Designing a small helical binder for a TetR family regulator

A tyrosine stands on one of the target's helices, with a phenylalanine beside it and arginines one and two turns farther along. Nearby are more aromatic and aliphatic side chains, several charged groups and the loop that begins the chain. This surface belongs to a TetR family transcriptional regulator C-terminal domain-containing protein from an unclassified Streptomyces. Every structure and every effect on binding described here is computed, not measured.

The target sequence is: MFYGTLDAEAPDPLRLFQLMVDHAEFNVTQPGLAQMYALLAAEACNEEHPAHAYFRDRYDRVVGFIERCLRHGVANGALRQGIDCNAVAREILAVSDGFQLQWGLSGGHWDMPGALRGYLDRLARTLTTDGRGLAVDS

The starting binder, with 72 residues, is: DEEEEEKSLYILFNKIALQIYKADREWKKNPSNKEKVEKLFALADEIEDAFFFDGASIEEVEEAIETLKEII

The predicted pose of the binder on its target:
Amino acid sequence: MFYGTLDAEAPDPLRLFQLMVDHAEFNVTQPGLAQMYALLAAEACNEEHPAHAYFRDRYDRVVGFIERCLRHGVANGALRQGIDCNAVAREILAVSDGFQLQWGLSGGHWDMPGALRGYLDRLARTLTTDGRGLAVDS
Amino acid sequence: DEEEEEKSLYILFNKIALQIYKADREWKKNPSNKEKVEKLFALADEIEDAFFFDGASIEEVEEAIETLKEII
């Protein structure tokens, strides 16, 4: 649905960023599942938790997916050289998770998708060779 | 109908989430339920991929429901 529109051979990192915003917009209309995952991921840091391996592997897959998109952008010249794509991917996921937590604690009274869009727009402006950010919603 | 399929997947996500929550609370009380929690998370991962990356056919949704029943 969301990420299935990315070209698996040539995943565009700015398209990925937009899809992450769309995902956040979906999450705020459907709060139970996202909040449950946040709770259980935190508890699964205990190595004896039966879902420890699941969440470890899931986080590795999500970081790897974001990293691949970033590396493609560097390879095709859309993003500047010298980016630590793994570190940036980890940062993106960390900010997204942290925003989800803050949104849950606010009782849903914070424009978390807008904040995520603002963060990703600013990040894109630092990563792109031409200094562009996210396209306006159209 | 994509809207009907999306609604069905969402309902299934909520059922799985409830079962994971219950099993996680039982895990804290009775660690012998580790396998049940692991199976529920594996099912959730499968459905999440279908929902966020590809649509799932009605047959796949029905199979996931039967798998959930076998776990609980």

The model cannot place this binder on the target with confidence. Each trial changes the running best, which at first is the starting design.

Trial 1 makes the changes Glu6Asn, Ala17Ser and Phe41Tyr, and predicted affinity is higher. A credible complex now appears. On the binder's first helix, Asn6 touches target Met1 and Ser17 hydrogen bonds to target Tyr37. On its second helix, Tyr41 lies against target Ala51, Tyr54 and Phe55. Both helices thus have a foothold, though no single change can take the credit. All three are carried forward.

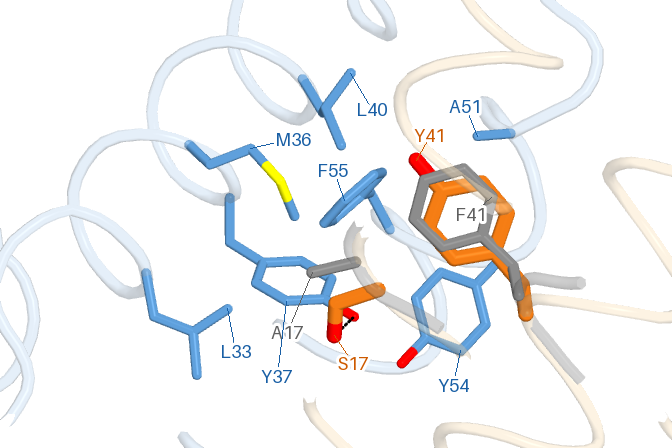
Phe41Tyr and Ala17Ser near target Tyr37, Ala51, Tyr54 and Phe55, with old side chains gray, new ones orange and target residues blue. Here and below, any dashes link polar atoms that lie close in one sampled model; the discussion ignores those that don't recur across predictions.

Trial 2 combines Tyr10Val, Asp24Val and Trp27Leu, giving lower predicted affinity. In the running best, binder Tyr10 rests on target Phe26 and Gln30, Asp24 hydrogen bonds to target His49, and Trp27 covers the target loop from Glu48 to Pro50. The variant has no reliable placement, perhaps because these short aliphatic replacements offer less reach and no side-chain hydrogen bonds. It is set aside.

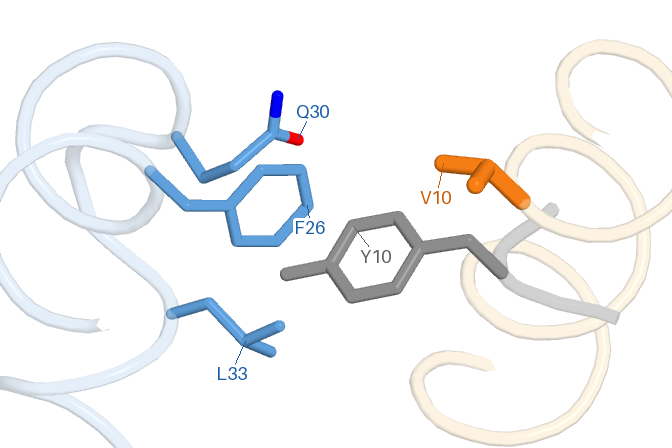
Tyr10Val, laid onto the earlier design's pose, beside target Phe26, Gln30 and Leu33.

With Tyr41Leu, Glu48Ser and Phe53Leu in trial 3, predicted affinity is much lower. The binder gives up the ring that meets target Tyr54 and Phe55, the carboxylate that pairs with target Arg58, and the ring that meets target Tyr3 and Phe65. Any of these losses could explain why the model no longer settles on a complex. None of the changes is kept.

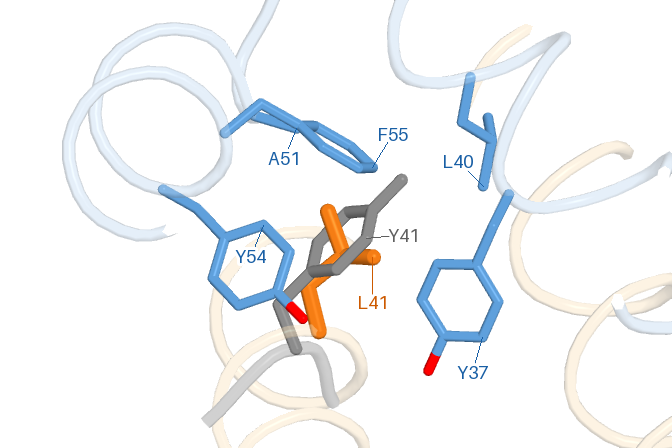
Tyr41Leu among target Leu40, Ala51, Tyr54 and Phe55.

Trial 4 pairs Ile20Leu with Asp45Trp. Predicted affinity is lower, and the pair is dropped. Binder Ile20 only grazes target Tyr37 and Leu40, whereas Asp45 leans on target Tyr54 and forms a salt bridge with target Arg61. Trading that small acid for a bulky neutral ring seems the likelier cause, but the variant docks too uncertainly to tell.

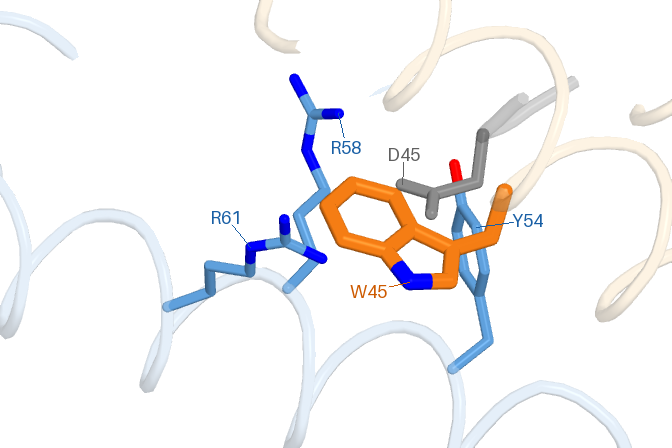
Asp45Trp beside target Tyr54, Arg58 and Arg61.

Asn6Gln, Ser8Lys and Ile11Glu make up trial 5, where predicted affinity is higher. Binder Gln6 touches target Met1 as the asparagine did, and positions 8 and 11 make no lasting contact before or after. Elsewhere, the backbone hydrogen bond to target Met1 passes from binder Phe51 to Phe53, and Phe51 meets target Phe2. These small adjustments do not clearly explain the gain. The variant becomes the running best.

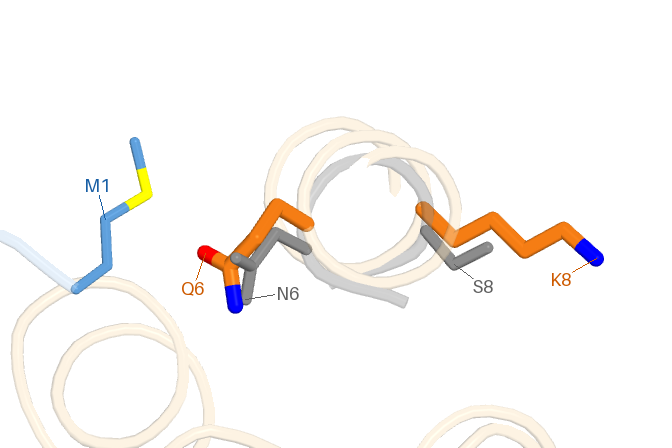
Asn6Gln and Ser8Lys, shown with target Met1.

Trial 6 brings Tyr41Arg, Asp45Ala and Phe53Leu, and predicted affinity is far lower. Two binder rings are removed from their aromatic partners, and alanine cannot keep the salt bridge from position 45 to target Arg61. Arginine also puts a charge against a largely nonpolar patch, which is probably costly. No dependable pose remains, and the running best stands.

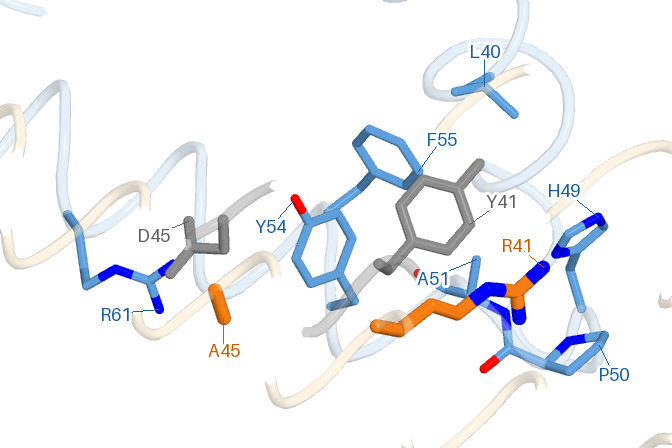
Tyr41Arg and Asp45Ala near target Ala51, Tyr54, Phe55 and Arg61.

For Asp24Ile, Trp27Asn and Glu48Ser, in trial 7, predicted affinity is lower. The binder shifts on the target. Its Ile24 merely brushes target Leu40 and cannot hydrogen bond to target His49, Asn27 loses the tryptophan's hold on target His49 and Pro50, and Ser48 offers target Arg58 a hydrogen bond in place of a salt bridge. Removing the acid near target Glu43 should ease repulsion, but apparently not enough to compensate. The changes are discarded.

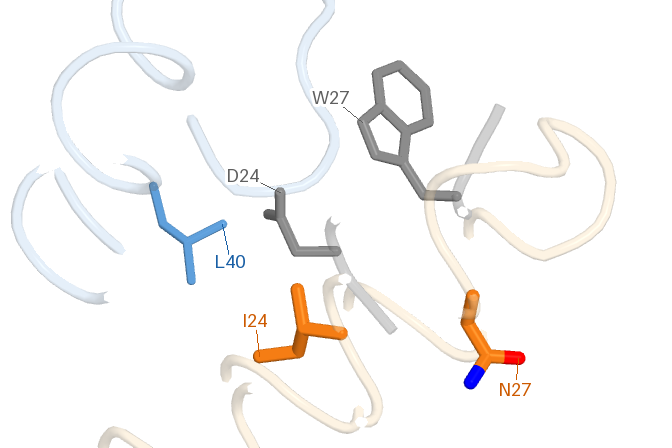
Asp24Ile and Trp27Asn with target Leu40, the old binder laid onto the new pose.

Trial 8 introduces Gln6Arg, Glu38Asp and Asp45Glu. Predicted affinity is much lower, so none is retained. Beforehand, binder Gln6 touches target Met1, Glu38 just reaches target Pro50, and Asp45 pairs with target Arg61; afterward the placement is uncertain. Since glutamate keeps the charge, side-chain length may matter at position 45, although the new arginine or the shortened residue 38 could also be responsible.

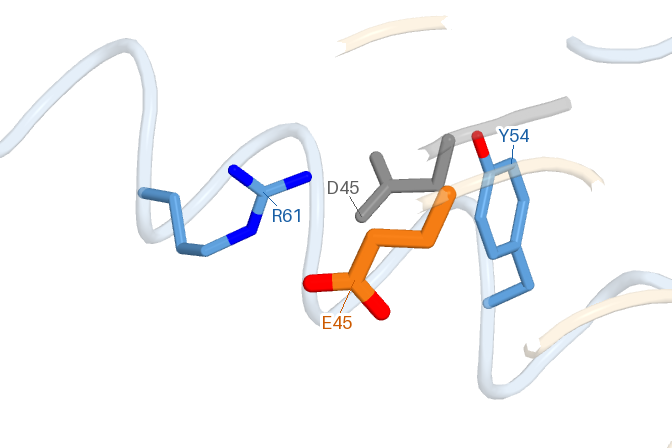
Asp45Glu next to target Tyr54 and Arg61.

In trial 9, Lys34Arg, Glu48Lys and Phe51Tyr leave predicted affinity far lower. Binder Lys34 had rested on target Pro50, and Phe51 on target Phe2 and Phe26. Their replacements are chemically similar, but the charge reversal at position 48 turns a partner for target Arg58 into a likely source of repulsion. That is the leading suspect, as the model finds no convincing complex to inspect. The running best is unchanged.

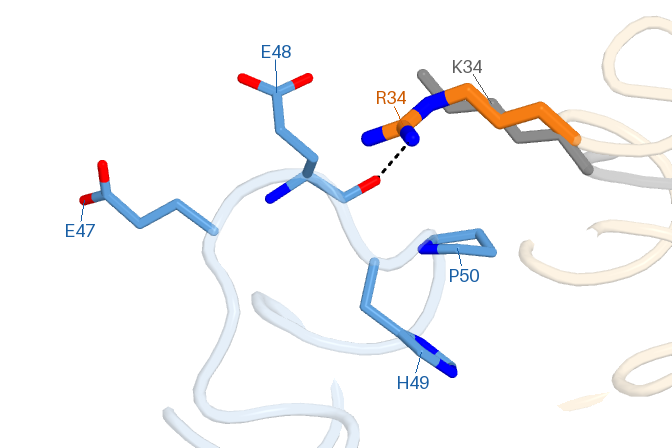
Lys34Arg beside the target's Glu47, Glu48, His49 and Pro50.

Trial 10 tests Tyr10Met and Asp49Asn, with higher predicted affinity. Binder Met10 keeps the contacts with target Phe26 and Gln30 but lets go of target Leu33, while position 49 has no steady partner in either form. Binder Ile20 settles onto target Tyr37, and Gln6 and Phe53 lose their links to target Met1. Position 10 apparently needs no ring, and a long, flexible chain may reach where the earlier valine could not. Both changes are carried forward.

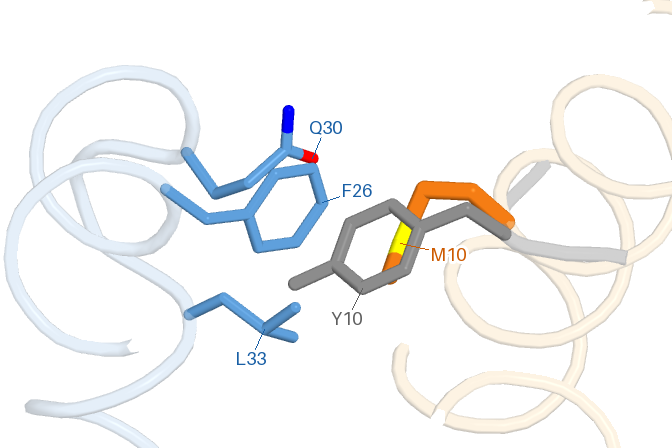
Tyr10Met against target Phe26, Gln30 and Leu33.

Ile20Phe, Tyr21Asn and Tyr41His follow in trial 11, and predicted affinity is much lower. The original binder residues lie against target Tyr37, Met36 and the patch around Tyr54, respectively. Phenylalanine may crowd the first contact, while asparagine and histidine offer the others less nonpolar surface. The variant cannot be placed with confidence and is set aside.

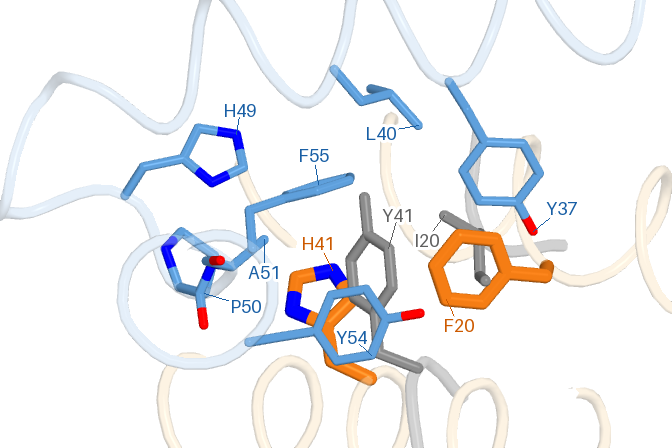
Tyr41His and Ile20Phe, laid onto the earlier design's pose, near target Tyr37, Leu40, Tyr54 and Phe55.

Trial 12 enlarges two rings through Phe51Trp and Phe53Trp, and predicted affinity is lower. Binder Trp53 still meets target Tyr3 and Phe65, but Trp51 leaves target Phe2 and Phe26 for Met1. The whole binder moves, making some new contacts while its Phe13 loses target Leu33 and Tyr37. The extra bulk seems to unseat the helices, and neither tryptophan is kept.

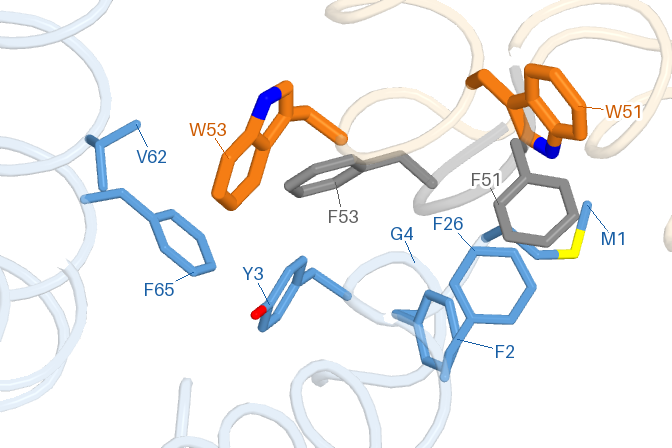
Phe53Trp and Phe51Trp among target Met1, Phe2, Tyr3, Phe26 and Phe65.

Trial 13 makes the single change Phe13Gln. Predicted affinity is higher. The phenylalanine lay on target Leu33 and Tyr37, whereas the glutamine, in a shifted pose, touches target Met1 and Phe2 and hydrogen bonds to target His23. Binder Gln6 now reaches target Leu19, and Met10 reaches target Asp22 and His23, though Ser17 loses its hydrogen bond to target Tyr37. A slimmer, polar side chain probably lets the first helix seat differently. This change, the sole cause of the gain, is carried forward.

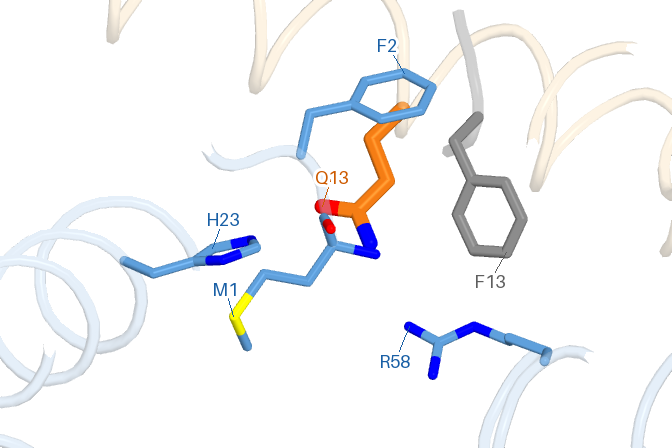
Phe13Gln with target Met1, Phe2 and His23, the old binder laid onto the new pose.

With Ser17Gln, Tyr21Val and Glu35Ala in trial 14, predicted affinity is higher. Binder Gln17 keeps the serine's contacts with target Leu33 and Tyr37. Val21 touches both as well as target Met36, the tyrosine's only partner, and position 35 stays out of contact. Binder Ile20 returns to target Tyr37, and Asn14 hydrogen bonds to target Gln30. A compact nonpolar residue at 21 may let the helix lie closer, though its effect is not isolated. All three join the running best.

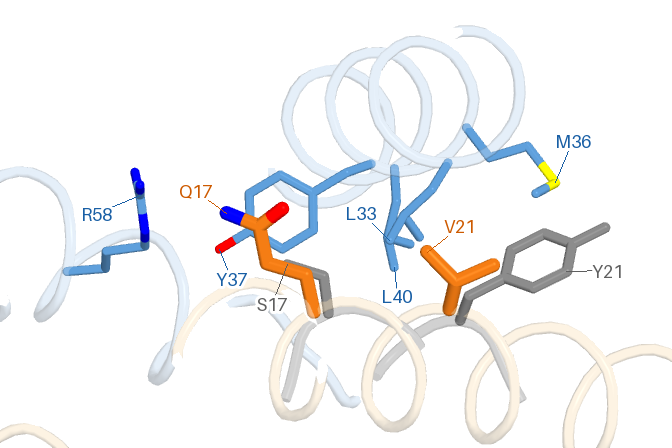
Tyr21Val and Ser17Gln against target Leu33, Met36 and Tyr37.

Trial 15 combines Leu9Tyr and Phe52Met, and predicted affinity is about the same. Binder Tyr9 adds target Thr5 to the leucine's contacts with target Phe2 and Gly4. Binder Met52 keeps target Arg61 and Phe65 but loses target Met1. The gain and loss may cancel, or both may matter little. The changes are not adopted.

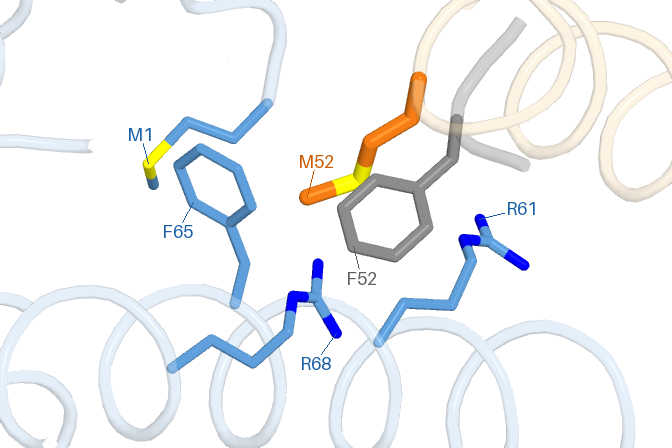
Phe52Met near target Met1, Arg61 and Phe65.

After Leu18Ala and Glu62Gln in trial 16, predicted affinity is essentially unchanged. Alanine at binder position 18 still touches target Leu33, suggesting that the rest of the leucine adds little. Position 62, on the binder's third helix, has no steady target contact with either residue. The running best stays as it is.

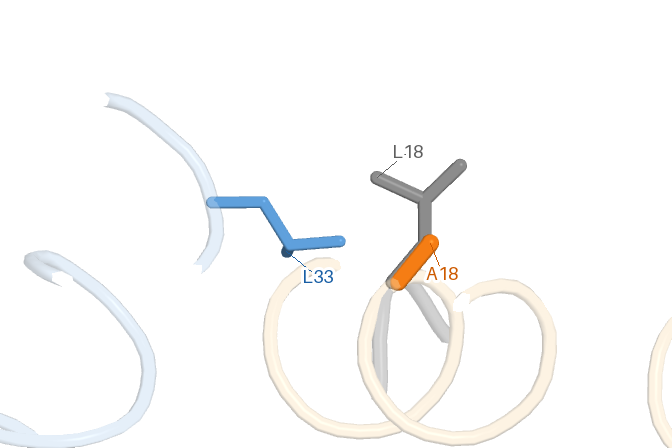
Leu18Ala beside target Leu33.

The best design overall comes from trial 14, with a confidently modelled interface and far higher predicted affinity than the start. It carries Glu6Gln, Ser8Lys, Tyr10Met, Ile11Glu, Phe13Gln, Ala17Gln, Tyr21Val, Glu35Ala, Phe41Tyr and Asp49Asn.

Its sequence is: DEEEEQKKLMELQNKIQLQIVKADREWKKNPSNKAKVEKLYALADEIENAFFFDGASIEEVEEAIETLKEII

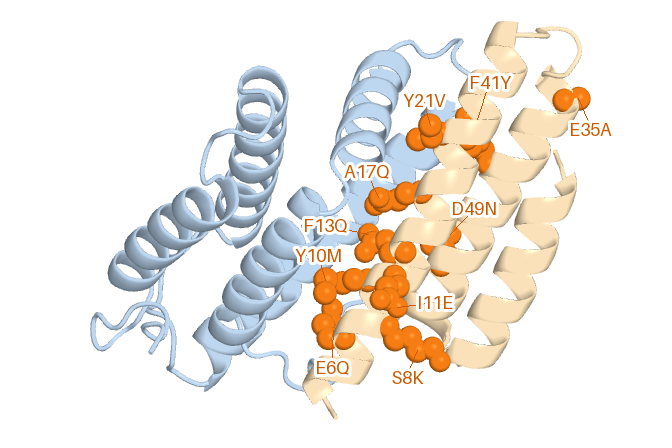
The final complex, with the target pale blue, the binder pale orange and side chains that differ from the start as orange spheres.

The predictions favor a binder that lays two helices across this site. The first carries slender side chains: Met10 against target His23 and Phe26, Gln13 against target Phe2, and Asn14 hydrogen bonding to target Gln30. Farther along, Gln17, Ile20 and the compact Val21 cover the target's largely nonpolar surface around Leu33, Met36 and Tyr37. Binder Asp24 supplies a hydrogen bond and Trp27 a broad ring for the target's His49 and Pro50 loop.

On the second helix, the predictions favor Tyr41 against target Pro50 and Ala51, followed by the acids Asp45 and Glu48, which in the final model both touch target Tyr54 and pair with target Arg61. Phenylalanines at binder positions 51 to 53 finish the interface around target Met1, Phe2, Arg61 and Phe65.

The predictions disfavor replacing binder Tyr41, Asp45 or Trp27, removing or reversing the charge at 48, and enlarging 51 and 53 to tryptophan, although each of these warnings rests on changes made in groups. The cleanest lesson is at binder position 13, where polar glutamine gives higher predicted affinity than phenylalanine, even beside a nonpolar patch.